# An antibody Fv against a copper chaperone

Target, a copper chaperone from Betaproteobacteria: MITLSVEKVKCGGCAANVKQAVLAKDPQAQVQVDVANKQVEIDSRLDGHTLATIVSQAGYPATLQA

Starting Fv, numbered sequentially along each chain: VH: QVQLVQSGAEVKKPGASVKVSCKGSGYTFTRYDMHWVRQAPGQRLEWIGEISPRFGSAKYNQKFKGRVTLTVDISASTAYMELSSLRSEDTAVYYCARLNGNSVYMELDIWGQGTLVTVSS VL: DVVMTQSPLSLPVTPGEPASISCRSSQSVYVPNVGYLLNWYLQKPGQSPQLLIYGASKRASGVPDRFSGSGSGTDFTLKISRVEAEDVGVYYCMQAVDEPYTFGQGTKVEIK

Here is the predicted structure of the unmutated complex.
């Protein structure tokens, strides 16, 4: 399970965008966006660096949490 | 088949609490978020909140924050909604509904049969 | 909160005739690169809601093609091309773009 910090996640629509970006690369992923805490929790076959890159490239700069 | 089976009807007094269960079957329980929605008599559907069995985190409609608790028991493939400090306006049918995890449109594709909770003095 | 407004609230129809239900949101439900987070549910008498249309225009599994959804911006329409007796019930639109997720008042479709 990977957690990303995503400062620009400010609304529910951002959640749909982030989820789509991840699911396009891993259709079996599970993604939960926590708008209040500006973080995204992901269960995926992809690693945290790859996921942070995917979400950032979708317009939501993301950093992998430790 | 995918189905959600809820616990039976409840009659409660004001000030009490109620806990409604929702058992999922026919699918991998941890792959789909669970939503809770209620419908008071003659009223529209009202979203209560959601819980992710995978992540164990819940989000609530602020109208209910402080009175509602969503939990899961993964080993039983069961979600629970507990509503405390009951009032007469909490009389409603309470539904669990599964979020389609393969879609980004946030649609609730499978619904439980509903649980009537009656709050009367 | 995003307010969802349906019209009409009551829709008596003659079997075999078309029906049209309007849903308007107080804010846009559009998400760039995704589409409209606008879903329709049917609650038949004595039953729980069932998914009918998602993403404004996509039919859920098993939904007959006489049902269609359309719209953009804040204005959405559900159409039934030829109403059948089994289509009676209350139709709800729902937005899922912003929490709390909200439903319209419902449109009760009945055979007259």
């Amino acid at each position: 399970m990977i957690t990303l910090s995503v400062e620009k996640v400010k609304c529910g629509g951002c959640a749909a965008n982030v989820k789509q970006a991840v699911l396009a690369k891993d259709p079996q992923a599970q993604v939960q966006v926590d708008v209040a805490n500006k973080q995204v929790e992901i269960d995926s076959r992809l690693d945290g660096h790859t996921l942070a890159t995917i979400v950032s490239q979708a317009g939501y700069p993301a950093t992998l949490q430790a | 088949q995918v189905q959600l089976v809820q616990s039976g009807a409840e009659v409660k007094k004001p000030g009490a609490s109620v806990k409604v269960s929702c058992k999922g079957s026919g699918y991998t329980f941890t792959r789909y978020d669970m939503h809770w929605v209620r419908q008071a008599p003659g009223q529209r559907l009202e979203w209560i909140g959601e819980i992710s069995p995978r992540f164990g985190s819940a989000k609530y409609n602020q109208k209910f924050k402080g009175r509602v608790t969503l939990t899961v028991d993964i080993s039983a493939s069961t979600a629970y909604m507990e509503l405390s400090s009951l009032r007469s306006e909490d009389t409603a049918v309470y539904y669990c509904a599964r979020l389609n995890g393969n879609s980004v449109y946030m649609e609730l594709d499978i619904w439980g049969q509903g649980t009537l909770v009656t709050v009367s003095s | 909160d995003v307010v969802m407004t349906q019209s009409p609230l009551s829709l008596p129809v003659t079997p075999g005739e078309p029906a049209s239900i309007s849903c308007r949101s107080s804010q846009s439900v559009y998400v760039p690169n995704v589409g409209y987070l606008l879903n329709w549910y049917l609650q038949k008498p004595g039953q729980s809601p069932q998914l009918l249309i998602y993403g404004a225009s996509k039919r859920a599994s098993g939904v007959p093609d006489r049902f269609s959804g359309s719209g953009s911006g804040t204005d959405f329409t559900l159409k039934i091309s030829r109403v059948e007796a089994e289509d009676v019930g209350v139709y709800y639109c729902m937005q899922a773009v912003d929490e709390p997720y909200t439903f319209g008042q419902g449109t009760k479709v009945e055979i007259k």

All structures and binding effects described here are computed; none is measured.

## The edge by the target's strands and the helix face

Problem 1. Is the heavy arginine 54 to histidine variant predicted to be a poorer binder than the starting design?

Solution. No, an equivalent binder. Arg54 lies against target Gln30 and forms a salt bridge with Asp43. Histidine instead meets target Gln32 and hydrogen-bonds to Glu41, apparently an even trade. The starting design remains the incumbent, the best so far.

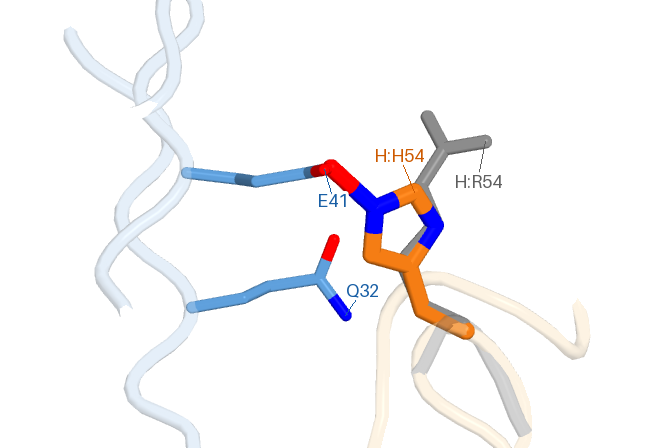
Heavy arginine 54 to histidine beside target Gln32 and Glu41, with the old side chain gray, the new orange and target residues blue. Dashes in these pictures mark polar contacts in a single prediction; the discussion ignores those that don't recur across predictions.

Problem 2. With heavy glycine 101 to glutamine, light valine 31 to alanine, light valine 97 to methionine and light tyrosine 101 to arginine, is predicted binding tightened or loosened?

Solution. Seemingly neither, so none is kept. Heavy Gln101 gains a backbone hydrogen bond to target Lys19. Light Ala31 only grazes target Gly13, light Met97 trades a backbone hydrogen bond with that glycine for packing, and light Arg101 makes no steady contact. Gains and losses may cancel.

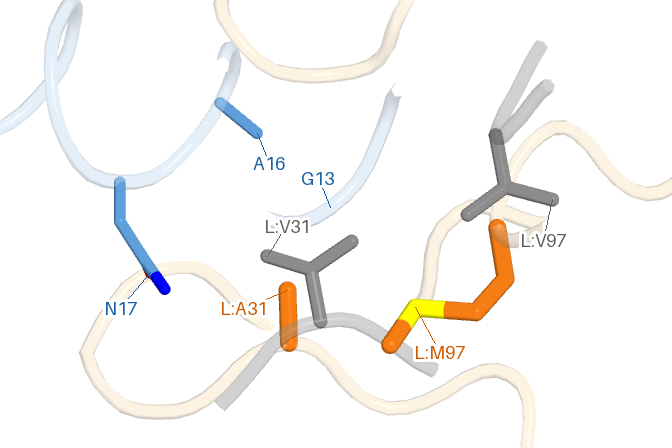
Light valine 97 to methionine and valine 31 to alanine, with target Gly13, Ala16 and Asn17.

Problem 3. Would the light valine 31 to histidine variant be expected to bind better or worse than the incumbent?

Solution. Far worse. Valine rests against target Gly13, whereas the variant cannot be placed reliably. A rigid, polar ring may fit poorly so near the helix backbone.

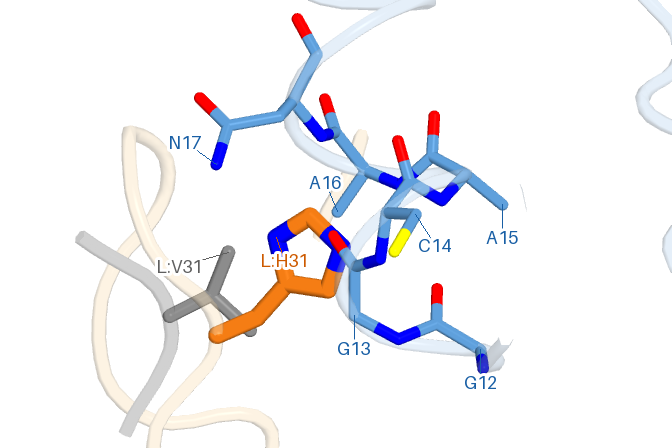
Light valine 31 to histidine, laid onto the earlier pose beside target Gly12 through Asn17.

Problem 4. With heavy arginine 31 to serine, heavy phenylalanine 55 to asparagine, heavy leucine 99 to aspartate and light proline 32 to threonine, does the modelled binder become less sticky?

Solution. Yes, far less sticky, and no trustworthy pose emerges. In the incumbent, heavy Arg31 hydrogen-bonds to target Gln28 and Gln30, and heavy Phe55 covers target Met1, Gln30, Gln32, Glu41 and Ile42. Losing these contacts plausibly hurts, but this trial isolates no single replacement.

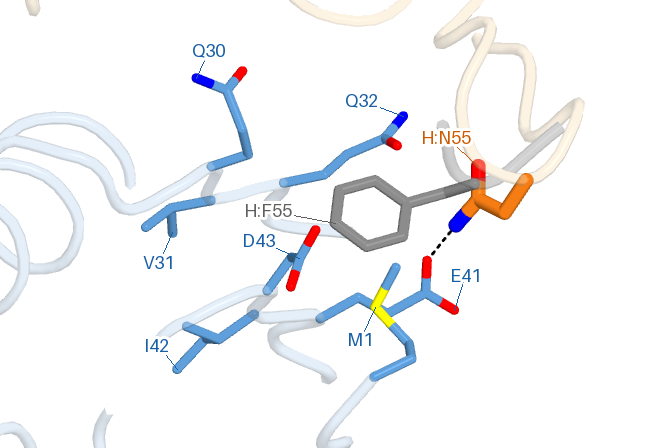
Heavy phenylalanine 55 to asparagine, with target residues including Met1, Gln32 and Glu41.

## The heavy loops across helix and sheet

Problem 5. Is the heavy valine 104 to lysine variant predicted to be a poorer binder than the incumbent?

Solution. Yes, a poorer binder. Lysine keeps valine's packing against target Lys19 and Gln20 and adds a hydrogen bond to Gln20. Placing a positive charge beside Lys19 probably costs more than that bond returns.

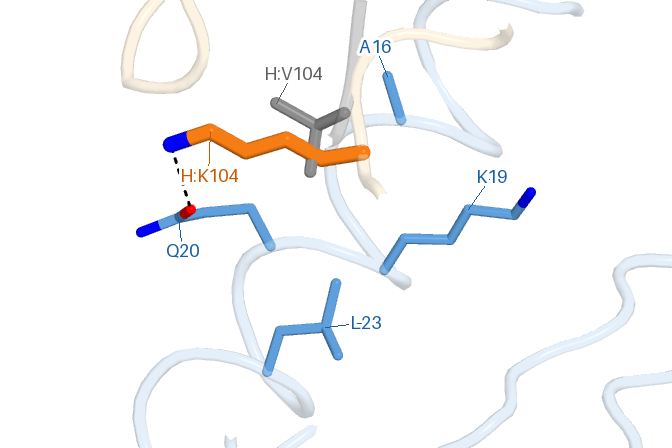
Heavy valine 104 to lysine, with target Ala16, Lys19, Gln20 and Leu23.

Problem 6. With heavy phenylalanine 55 to aspartate, is computed binding tightened or loosened?

Solution. Greatly loosened, by the look of it, with no dependable pose. Aspartate removes the ring that spans the target's strands and would put negative charge near its Glu41 and Asp43. Both likely hurt.

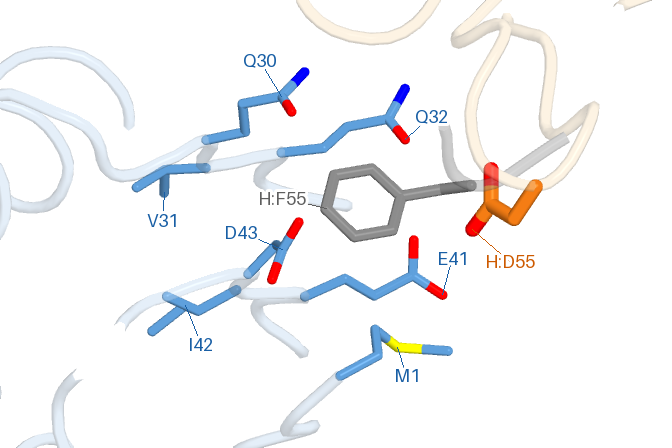
Heavy phenylalanine 55 to aspartate, laid onto the earlier pose near target Gln32, Glu41 and Asp43.

Problem 7. Would the heavy glycine 101 to threonine variant be expected to bind better or worse?

Solution. Better, and it becomes the incumbent. Glycine only brushes target Lys19 and Leu23, while threonine makes a backbone hydrogen bond to Lys19 and leans on Gln30. Heavy Asn102 also gains a hydrogen bond to target Pro27. Glutamine bonds to Lys19 too in trial 2, so the additional contacts may matter, though that trial's other replacements blur the comparison.

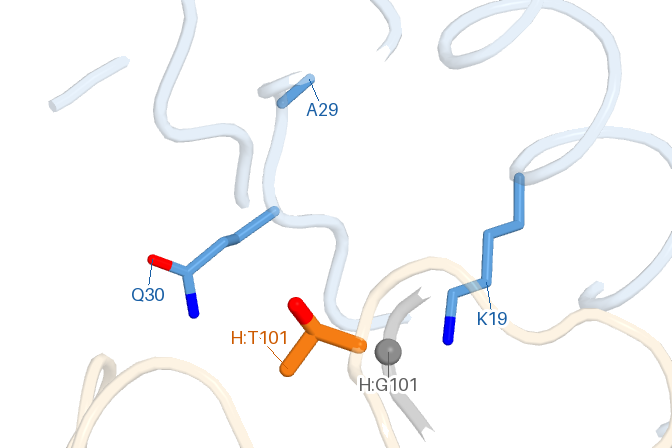
Heavy glycine 101 to threonine, with target Lys19, Ala29 and Gln30.

Problem 8. With heavy aspartate 33 to asparagine, heavy threonine 101 to aspartate, heavy methionine 106 to glutamate and light valine 31 to methionine, does the modelled binder become less sticky?

Solution. No, stickier, and all four carry forward. Previously unengaged heavy positions join in: Asn33 hydrogen-bonds to target Gln32, and Glu106 forms a salt bridge with target Lys19. Flexible light Met31 reaches target Asn17 as well as Gly13, while heavy Asp101 loses threonine's contacts. Charge pairing plausibly helps, but the credit belongs to the group.

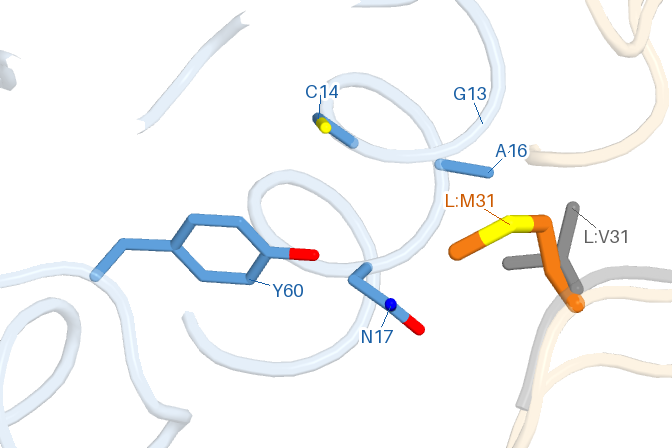
Light valine 31 to methionine, with target residues including Gly13, Asn17 and Tyr60.

## The light loops and the aromatic contact

Problem 9. Is the light asparagine 33 to aspartate variant predicted to be a poorer binder than the incumbent?

Solution. No, an equivalent one, and asparagine stays. Both hydrogen-bond to target Gln20 through their backbone, which probably makes the side chain secondary.

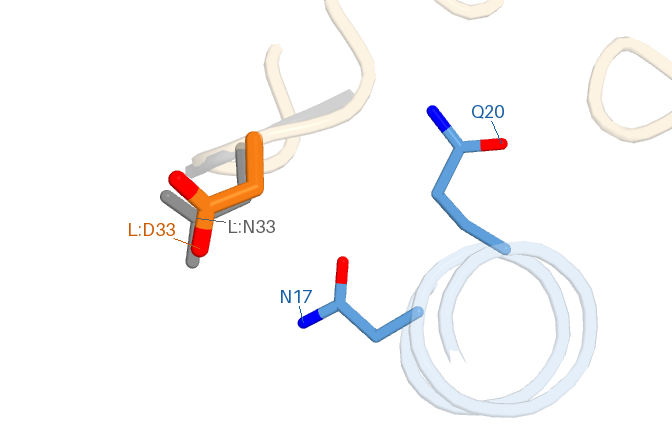
Light asparagine 33 to aspartate, with target Asn17 and Gln20.

Problem 10. With light proline 32 to glutamate, is predicted binding tightened or loosened?

Solution. Seemingly neither, so proline stays. It only skims target Asn17 in the incumbent, and glutamate's backbone hydrogen bond to that residue brings no evident benefit.

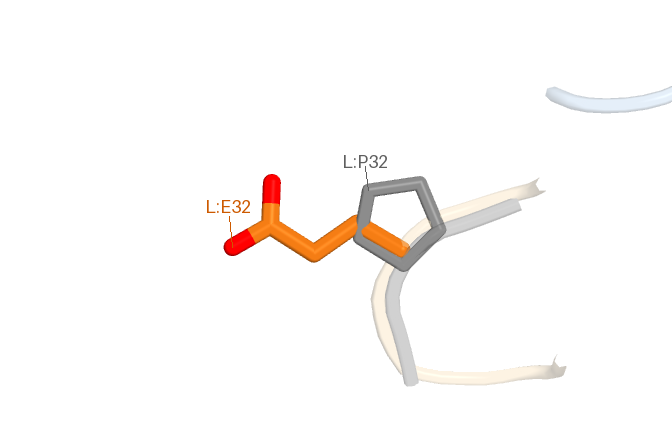
Light proline 32 to glutamate, with no target residue near enough to draw.

Problem 11. Would the heavy phenylalanine 55 to tyrosine variant be expected to bind better or worse?

Solution. Far worse. Tyrosine still meets target Gln32 and Glu41 but loses Met1, Gln30, Val31, Ile42 and Asp43. Its hydroxyl may be hard to accommodate, suggesting that this site prefers a wholly nonpolar ring.

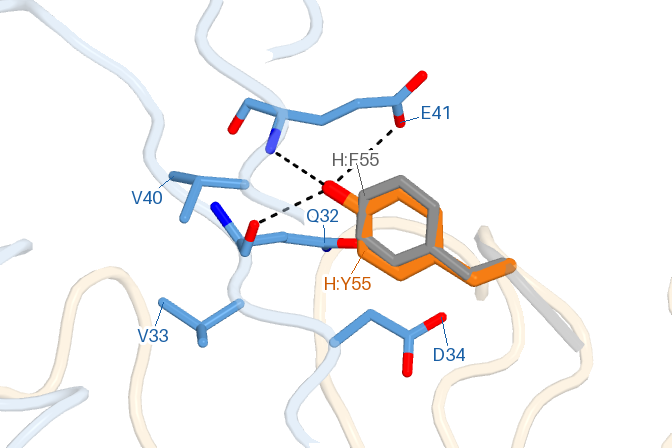
Heavy phenylalanine 55 to tyrosine near target Gln32, Asp34 and Glu41, with the old binder laid onto the new pose.

Problem 12. With light proline 100 to valine, does the modelled binder become less sticky?

Solution. No, stickier, making this the new incumbent. Neither residue steadily touches the target, but the pose shifts. Heavy Thr30 moves its backbone hydrogen bond from target Gln30 to Gln32. Heavy Arg31 exchanges bonds to the backbone of target Gln28 and Ala29 for a hydrogen bond to Gln30 and a salt bridge with Asp43. Removing proline may relax the light loop and let the Fv reseat.

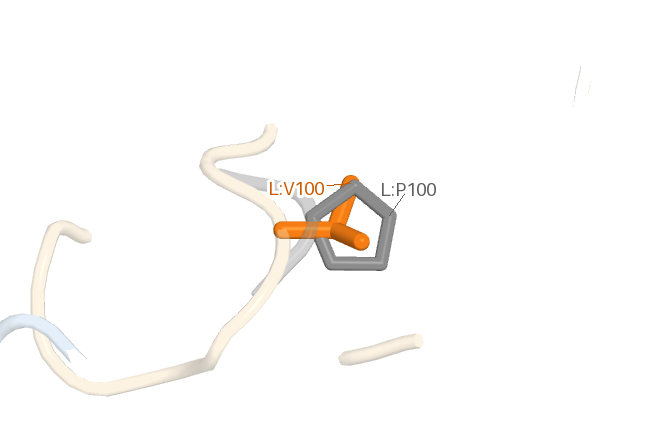
Light proline 100 to valine, with the old binder laid onto the new pose and no target residue within drawing range.

## Around heavy CDR-H1 and CDR-H3

Problem 13. Is the heavy serine 103 to aspartate variant predicted to be a poorer binder than the incumbent?

Solution. No, an equivalent one, and serine stays. Its backbone hydrogen bond to target Lys19 fades to a glancing contact with aspartate. New packing by heavy Arg31 and Asp101 may compensate.

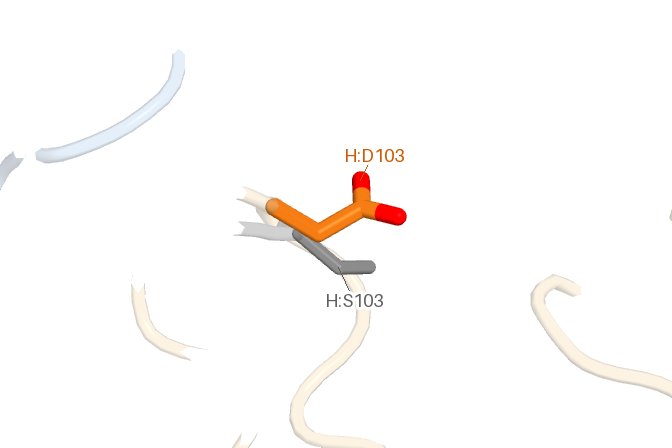
Heavy serine 103 to aspartate, with no target residue close enough to show.

Problem 14. With arginine 31 to alanine, tyrosine 32 to leucine, alanine 58 to serine and serine 103 to asparagine, all heavy, is computed binding tightened or loosened?

Solution. Loosened, by the look of it. Ala31 loses arginine's bonds to target Gln30 and Asp43, while Leu32 and Ser58 remain marginal contacts. Target Lys19 loses both its hydrogen bond with heavy position 103 and its salt bridge with heavy Asp101, present in the incumbent. Any of these losses could contribute.

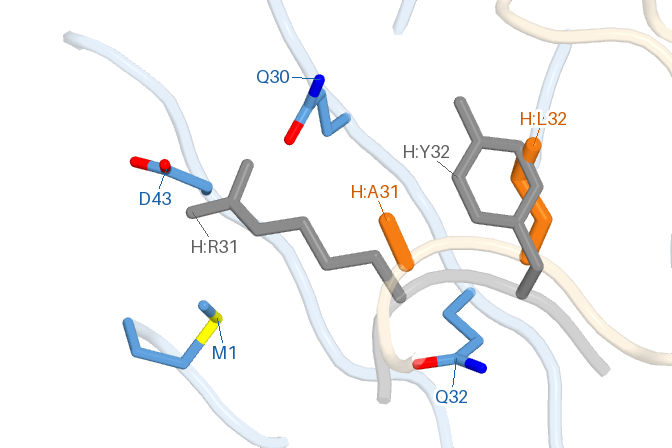
Heavy arginine 31 to alanine and tyrosine 32 to leucine, with target Met1, Gln30, Gln32 and Asp43.

Problem 15. Would the heavy threonine 30 to leucine variant be expected to bind better or worse?

Solution. About the same, so threonine stays. The hydrogen bond to target Gln32 comes from the backbone, which leucine supplies too.

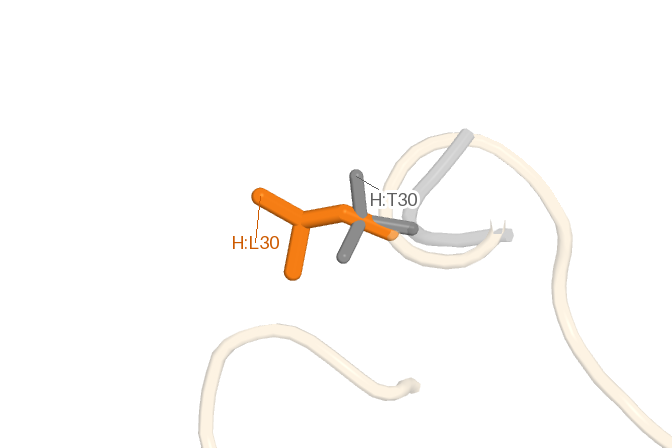
Heavy threonine 30 to leucine, with no target residue near enough to draw.

Problem 16. With heavy leucine 99 to phenylalanine, does the modelled binder become less sticky?

Solution. Yes, far less sticky. Leucine scarcely reaches target Lys19 and phenylalanine has no steady contact, so the contacts do not explain the drop. The larger ring might disturb the loop's own packing.

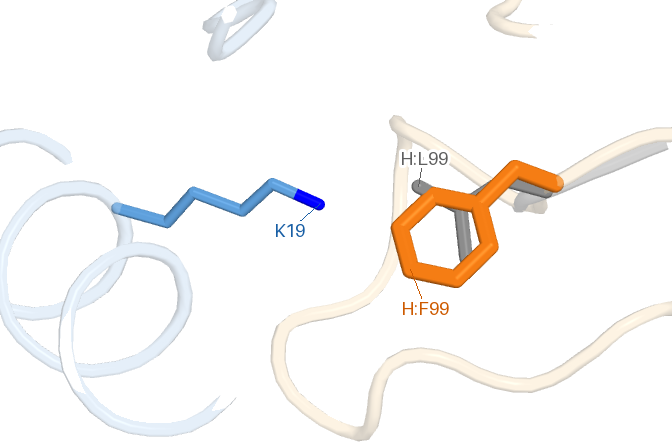
Heavy leucine 99 to phenylalanine, with target Lys19.

## What the target wants

The best design comes from trial 12 and is predicted to bind far better than the start. It carries heavy Asn33, Asp101 and Glu106, and light Met31 and Val100.

Its sequence: VH: QVQLVQSGAEVKKPGASVKVSCKGSGYTFTRYNMHWVRQAPGQRLEWIGEISPRFGSAKYNQKFKGRVTLTVDISASTAYMELSSLRSEDTAVYYCARLNDNSVYEELDIWGQGTLVTVSS VL: DVVMTQSPLSLPVTPGEPASISCRSSQSVYMPNVGYLLNWYLQKPGQSPQLLIYGASKRASGVPDRFSGSGSGTDFTLKISRVEAEDVGVYYCMQAVDEVYTFGQGTKVEIK

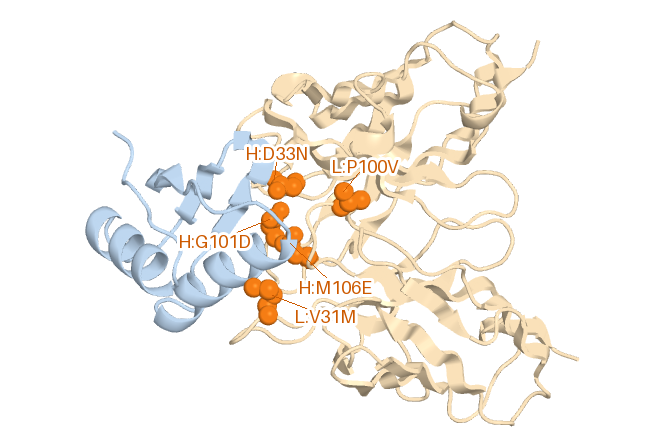
The final complex, target pale blue and binder pale orange, with side chains that differ from the start as orange spheres.

Along the target's strands, the predictions favor phenylalanine at heavy 55, arginine at heavy 31 facing target Asp43, and a neutral amide at heavy 33 facing target Gln32. Along the helix, they favor acidic heavy 101 and 106 around target Lys19, nonpolar valine at heavy 104, and a flexible nonpolar side chain at light 31. Support for heavy Arg31, Asn33, the two acids and light Met31 comes from grouped replacements. Valine at light 100 seems to help indirectly.

The predictions disfavor aspartate or tyrosine at heavy 55, positive charge at heavy 104, and rings at light 31 or heavy 99. They show little to gain from the side-chain changes tried at heavy 30 and 103 or light 32 and 33, where the hydrogen bonds come from the backbone.